# Designing a minibinder against a cupin domain-containing protein

Target, a cupin domain-containing protein: MPASPGRCQVVDFATIPGVPCPCGLARRAFSDVDEFPGTIHVTEISATAQRHYHRRLTETYYILECAPHATIQLDDEEVSLRPGVCVVIPPGVRHRAVGKMKVLIVVFPKFDPEDEWFD

Starting binder: DPERESRLNRVATRIIYIAGENRDRTAEEVRALIREAVEAALPGMSDAEFLAEFRELYGEAFEELGLEAFLEQ

Predicted structure:
């Protein structure tokens, strides 16, 4: 592993291997960086996942790319998406991405795959 | 039964993460982790029953992950 440039951690997401997640493919950074309290993900959503919520995590979605008519369902609402739309999803909010998209997801605190709950 | 469906969704999601997070393990090791998770979440459910319900919930993702091979062996 190359040396850190001083106090900063630098990651090129192009070098991070994708791993399966419920709705597609995720690339996750900073899981093992203790100074950063969360994780940063770039997720390619290509399959329908079930509507879910988190009990502890807050996720912030920033839409990098999306198919026409892509939406995100948030509790009882449905929001139309386009690149640049940003959504903060606090604990308890039921959510489901609809349509293909590439999303920057900021997760606080650190991502925990066990914090995924369903009605 | 909504509670049973919630547990099925939860363990199915857990299995997807197990498969993705353990790429450096043998298939036998990953299968053992998956079976442990299913038994913990859904005691007494057979692999065949679970696979049928997982396929119903996650269809295409199920096929892409190859989970049938892990659970049926």

All structures and outcomes described here are computed predictions, not experimental measurements.

## Step 1: N9→L + E60→Q

The binder changes N9→L + E60→Q are predicted to be strongly beneficial. In helix 1, L9 keeps the asparagine's contact with target F118 and also reaches Q50. In helix 4, E60 had no lasting contact, whereas Q60 hydrogen-bonds to target S46 and rests against A47.

Elsewhere, binder R10 gains a salt bridge to target E114 and binder Y58 meets P22, while binder R23 loses its hydrogen bond to the G18 backbone. Leucine's fit beside an aromatic ring and the new glutamine bond could both help, but their contributions cannot be separated. This design becomes the current lead.

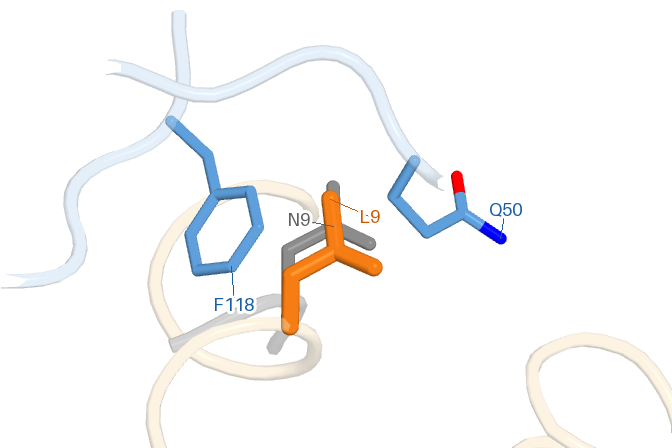
N9→L beside target Q50 and F118, with the old side chain gray, the new one orange and target residues blue. Dashes in these pictures mark polar contacts in a single prediction; a bond that most other predictions lack is treated as absent in the text.

## Step 2: R14→S + E21→F

R14→S + E21→F has a strongly negative predicted effect. In the current lead, these helix 1 residues form salt bridges, R14 with target E114 and E21 with target R28. Neither replacement carries a charge, and the variant cannot be placed reliably on the target. Either loss could be responsible, and both changes are dropped.

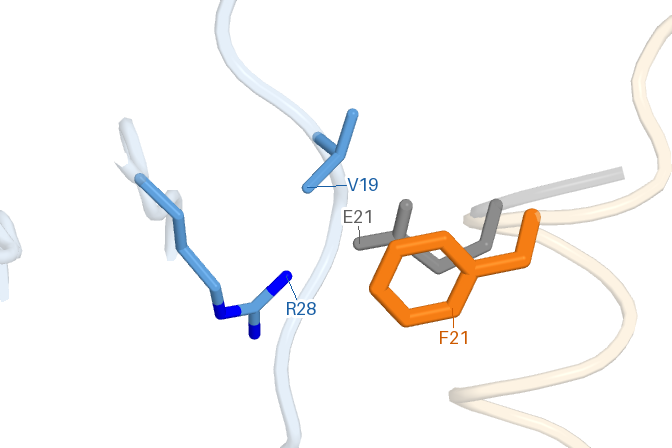
E21→F near target V19 and R28, with the variant overlaid on the earlier pose.

## Step 3: R10→S + Y17→R

Together, R10→S + Y17→R are predicted to be strongly deleterious. Binder R10 bonds to target E114 and E116 and lies against W117 and F118. Further along helix 1, Y17 touches target C21, P22, F111 and P113 and hydrogen-bonds to E116. Serine lacks arginine's reach, and arginine lacks tyrosine's ring, so either change might explain why no dependable complex emerges. The current lead stays.

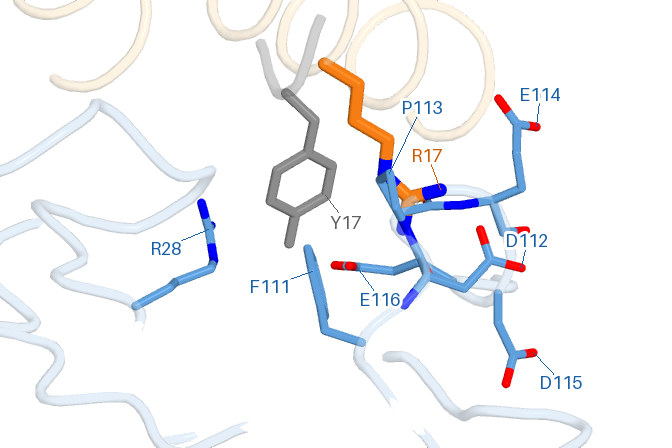
Y17→R superimposed on the earlier pose, near target R28, F111, P113 and E116.

## Step 4: L65→A

The predicted effect of L65→A is strongly negative. Binder L65, in helix 4, only grazes target P20, yet alanine leaves the binding arrangement uncertain. So light a contact hardly explains the result; the leucine may also support the binder's own fold. L65 is kept.

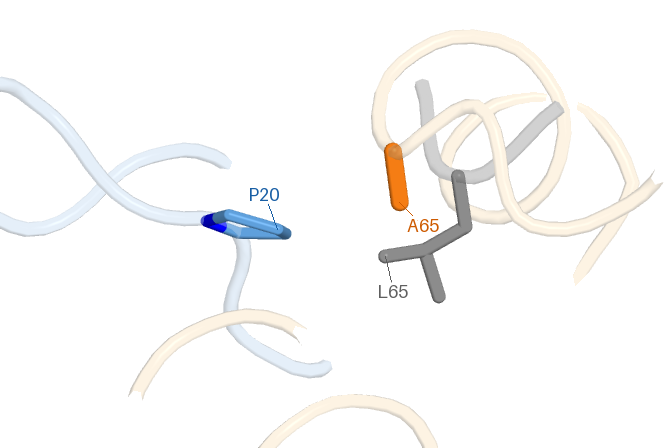
L65→A next to target P20.

## Step 5: Y58→V

Y58→V is predicted to be strongly deleterious. From a binder loop, Y58 lies against target P22 and Q50, and with valine the complex is no longer modelled with confidence. Aromatic rings pair well with proline, and a short, branched side chain probably cannot span the same space. Tyrosine stays.

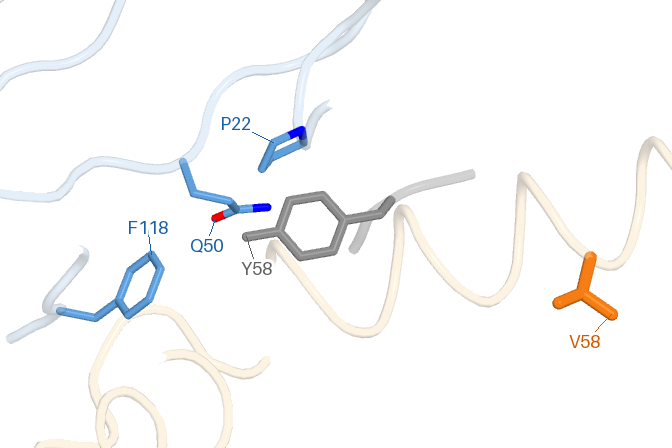
Y58→V near target P22, Q50 and F118, with the variant placed on the earlier pose.

## Step 6: I16→E

For I16→E, the predicted effect is strongly negative. Binder I16, in helix 1, sits against target P20, C21 and P22, a largely nonpolar stretch of loop. Glutamate gives no trustworthy placement, plausibly because it replaces a well-fitted hydrocarbon side chain with a charged one of different shape. The change is discarded.

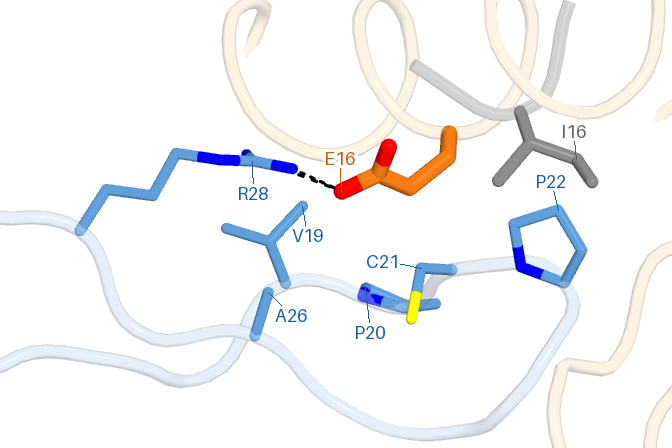
I16→E beside target P20, C21 and P22.

## Step 7: G20→I

G20→I is predicted to be strongly deleterious. Binder G20, in helix 1, just brushes target V19 and P20. With isoleucine there, the prediction finds no convincing complex. Glycine may let the helix approach this loop more closely than a bulky side chain allows, and it is retained.

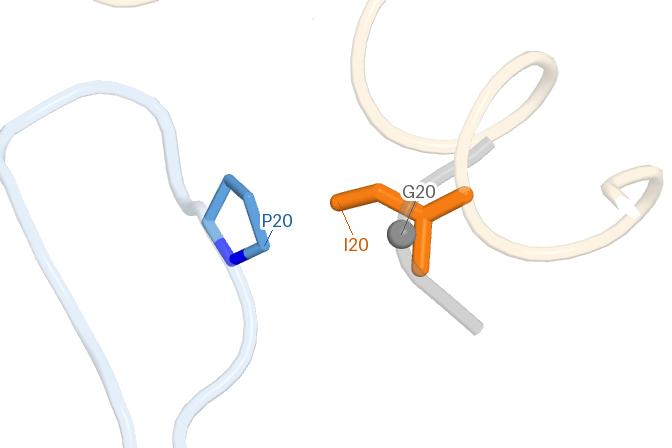
G20→I facing target P20.

## Step 8: R25→M

R25→M has a positive predicted effect. Neither arginine nor methionine at this binder loop position makes lasting contact with the target, so the contacts do not explain the gain. An indirect effect on loop shape or overall charge is possible. M25 joins the current lead.

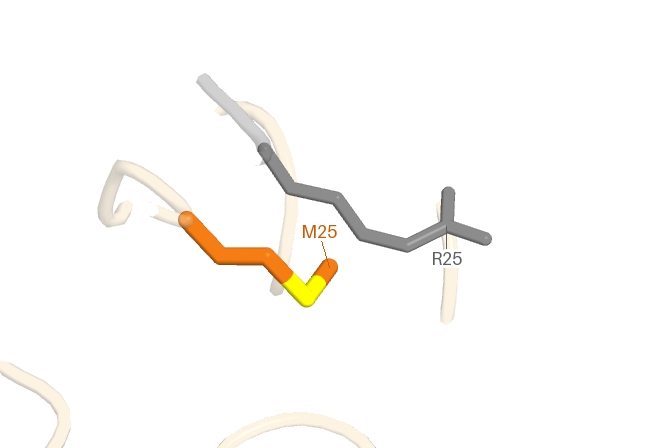
R25→M, with no target residue close enough to be drawn.

## Step 9: E21→T

The change E21→T is predicted to be strongly deleterious. Threonine is too short and lacks the charge to reproduce the salt bridge from binder E21 to target R28, and the variant's position becomes uncertain. This suggests that losing E21 could have been enough to account for step 2. Glutamate remains.

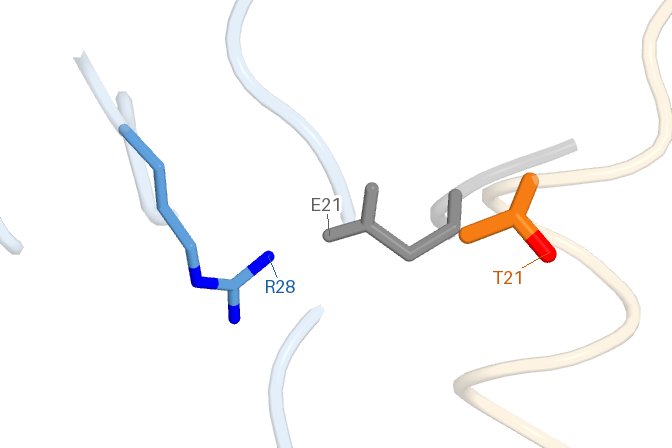
E21→T opposite target R28, with the variant overlaid on the earlier pose.

## Step 10: E64→M

E64→M is predicted to be beneficial. This binder residue in helix 4 contacts target P20 both before and after the change. The likely gain is chemical: flexible, nonpolar methionine suits a proline ring better than a charged carboxylate does. The variant becomes the current lead.

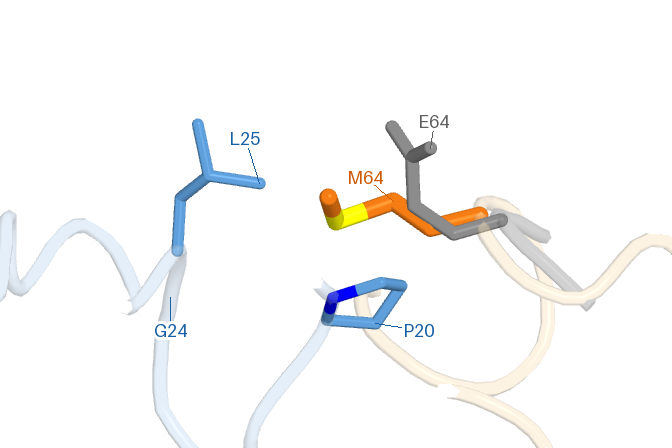
E64→M near target P20, G24 and L25.

## Step 11: R10→H + A61→G

The pair R10→H + A61→G has a strongly negative predicted effect. Binder H10 still touches target W117 and F118 and bonds to the E116 backbone, but loses arginine's salt bridge and backbone hydrogen bond to E114. In helix 4, G61 gives up alanine's faint contact with target C21 and P22. Binder Q60 also leaves A47, while binder T13 gains contact with E116.

Both the lost E114 bonds and glycine's tendency to loosen a helix are possible causes. Neither change is kept.

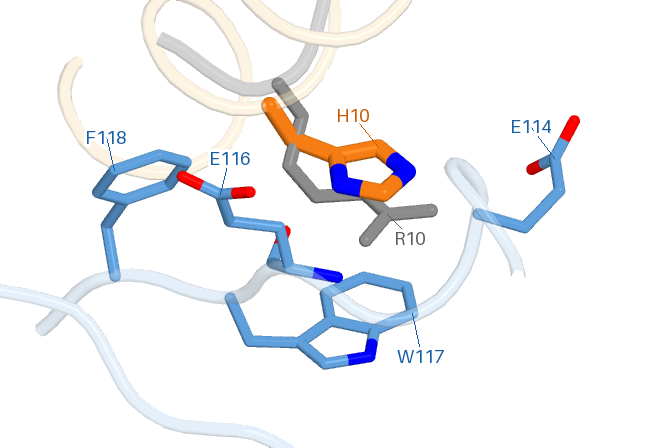
R10→H among target E114, E116, W117 and F118.

## Step 12: E72→R

E72→R is predicted to be neutral. The position lies in a loop at the binder's C-terminal end, where neither residue engages the target, which probably explains why reversing the charge is tolerated. The current lead keeps E72.

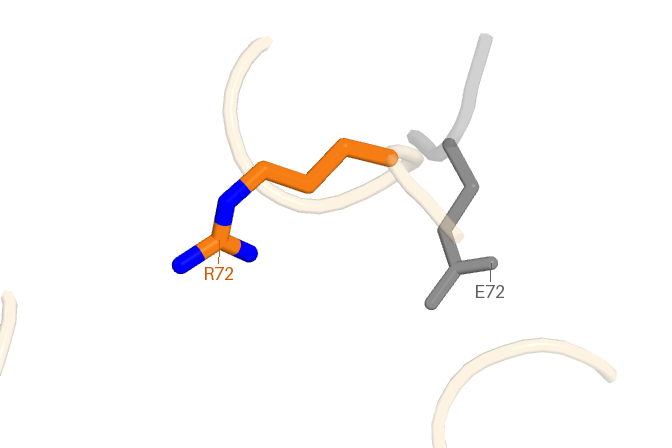
E72→R, with no target residue near enough to show.

## Step 13: L33→E

The predicted effect of L33→E is strongly negative. Neither side chain at this helix 2 position engages the target, yet contacts disappear elsewhere. Binder R10 loses its hydrogen bond to the target E114 backbone, binder T13 leaves P22, and the backbone of binder L57 no longer bonds to Q50. A charge here may disturb the packing that aligns the binder's helices. Leucine stays.

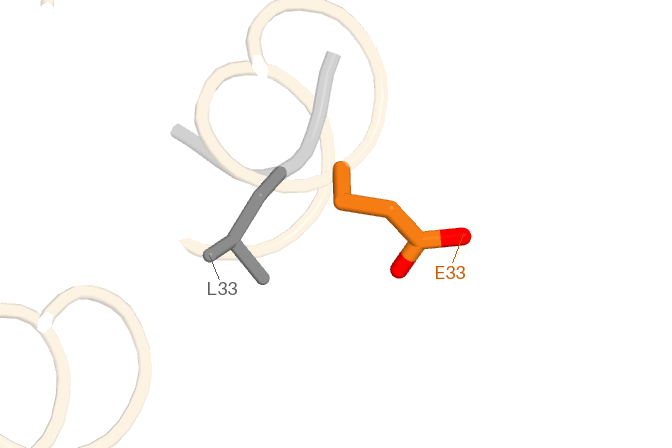
L33→E with the old binder overlaid on the new pose and no target residue within drawing range.

## Step 14: I16→F

I16→F is predicted to be strongly deleterious. In the current lead, binder I16 rests against target C21 and P22. Phenylalanine is also nonpolar, but yields no reliable complex. Hydrophobicity alone is evidently insufficient, and the ring may be too large for the space. I16 is retained.

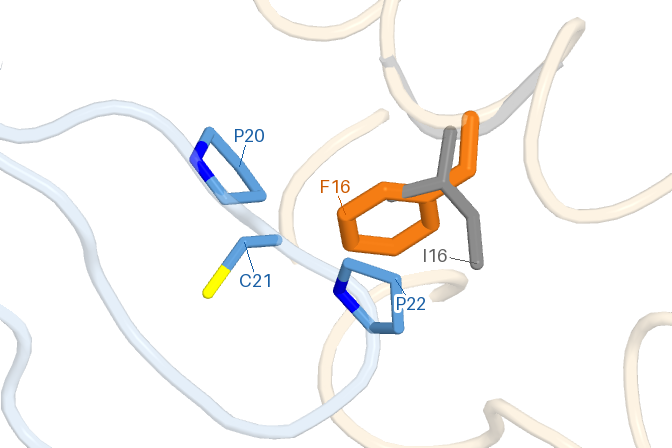
I16→F against target P20, C21 and P22.

## Step 15: T13→V + E36→R

In combination, T13→V + E36→R are predicted to be neutral. In helix 1, valine is close to threonine in shape, keeps its contacts with target P22 and F118, and adds E116. Binder position 36, in helix 2, stays clear of the target with either residue. Meanwhile, binder R14 and Y17 lose some packing against target E114 and E116, respectively. The threonine hydroxyl appears dispensable in this pairing, but neither change is carried forward.

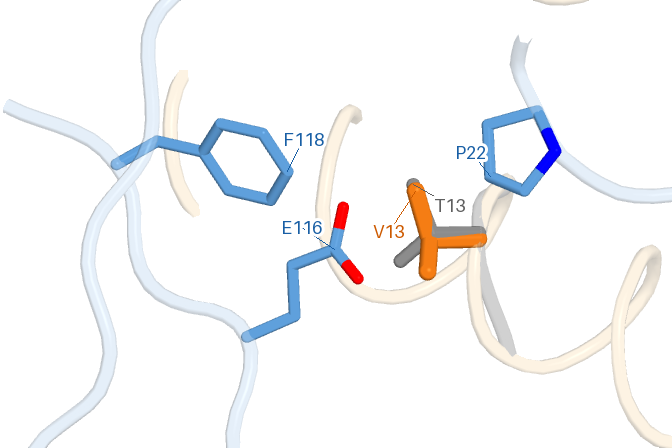
T13→V among target P22, E116 and F118.

## Step 16: I16→S

I16→S has a strongly negative predicted effect. Small, polar serine probably cannot cover target C21 and P22 as binder I16 does, and no credible placement results. With charged, aromatic and small replacements all faring poorly, the site seems to need both isoleucine's size and its nonpolar character. The current lead is unchanged.

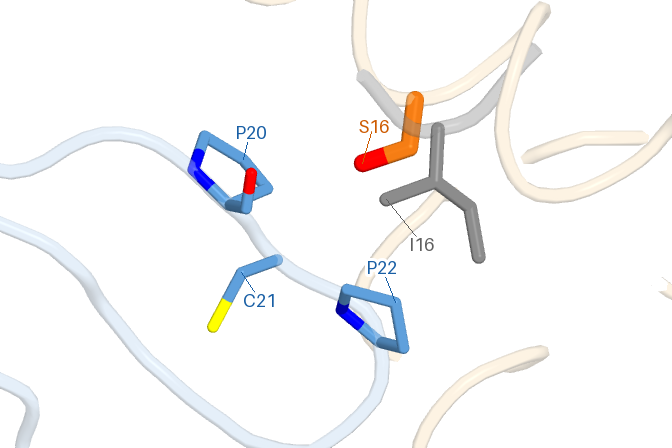
I16→S near target P20, C21 and P22, with the variant superimposed on the earlier pose.

## Step 17: Y58→W

Y58→W is predicted to be deleterious. Binder W58 preserves the contacts with target P22 and Q50 and adds a hydrogen bond to the P22 backbone, but binder T13 trades its contact with P22 for one with E116. The larger ring may shift the neighbouring packing enough to outweigh the new bond. The penalty is milder than with valine, consistent with a preference for an aromatic ring, and Y58 stays.

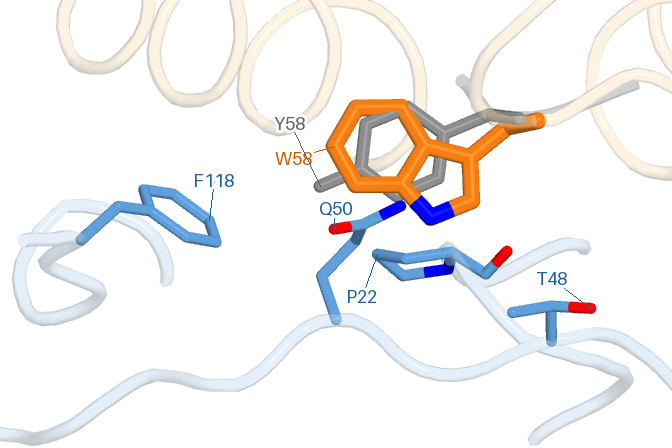
Y58→W near target P22, T48, Q50 and F118.

## Step 18: Y17→M

With Y17→M, the predicted effect is strongly negative. Binder Y17 now contacts target P22, R28, F111 and P113 as well as E116, to which it hydrogen-bonds. Methionine offers neither the flat ring nor the hydroxyl, and the variant has no dependable position on the target. As with arginine in step 3, a flexible chain seems a poor substitute. Tyrosine is kept.

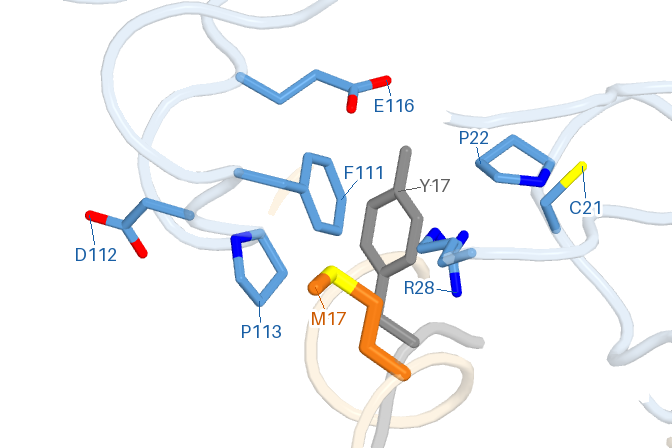
Y17→M overlaid on the earlier pose, near target P22, R28, F111, P113 and E116.

## Step 19: L9→I

L9→I is predicted to be strongly deleterious. Binder I9 touches target Q50 and F118 just as leucine does, but the hydrogen bond from the binder L57 backbone to Q50 is lost. Isoleucine branches closer to the backbone and may nudge Q50 or the binder out of alignment, although the contacts show little else to explain so large an effect. L9 remains.

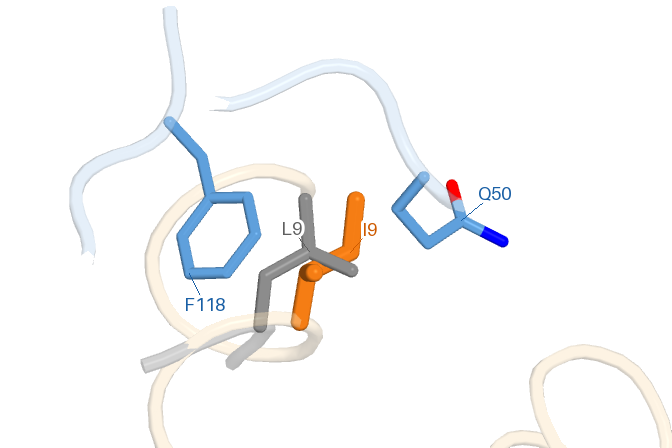
L9→I beside target Q50 and F118.

## The final design

The best design overall is the current lead from step 10, carrying N9→L + R25→M + E60→Q + E64→M. Its interface is modelled with confidence, and it is predicted to be a large improvement on the starting binder.

Final binder: DPERESRLLRVATRIIYIAGENRDMTAEEVRALIREAVEAALPGMSDAEFLAEFRELYGQAFEMLGLEAFLEQ

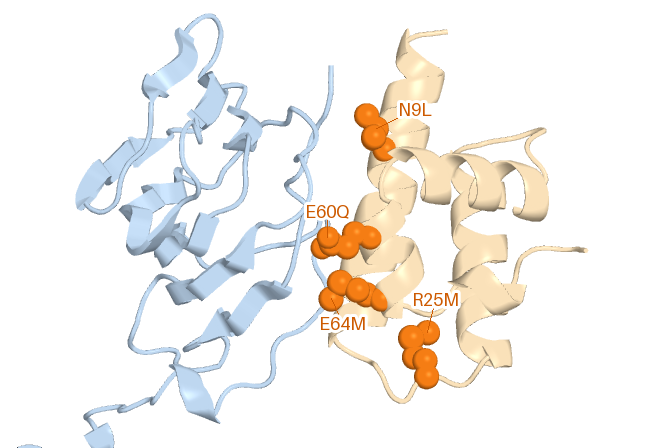
The final complex, with the target pale blue, the binder pale orange and side chains that differ from the start shown as orange spheres.

## What this target wants from a binder

The predictions favor a helix that spans two loop regions of the target, V19–G24 and F111–D119. Binder Y17 reaches both, apparently needing its ring for packing and its hydroxyl for target E116. Binder S6 bonds to the backbone of target F118 and D119, and leucine is preferred to isoleucine at binder position 9, beside Q50 and F118.

Around target P20–P22, the predictions favor nonpolar surfaces of closely matched size: isoleucine at binder position 16, tyrosine at 58, methionine at 64 and leucine at 65. Position 13 appears to accept threonine or valine, while glycine at 20 seems to leave necessary room.

The favored polar contacts include an acidic residue at binder position 21 for target R28, and arginines at 10 and 14 for target E114, though those arginines were changed only alongside other residues. Binder Q60 and the L57 backbone add hydrogen bonds to target S46 and Q50, respectively.

The predictions argue against enlarging binder positions 16, 20 or 58, shrinking 16, 58 or 65, replacing Y17 with a flexible chain, or removing the charge at 21. Away from the interface, they tolerate charge reversal at 36 and 72, but favor methionine over arginine at 25 and leucine over glutamate at 33.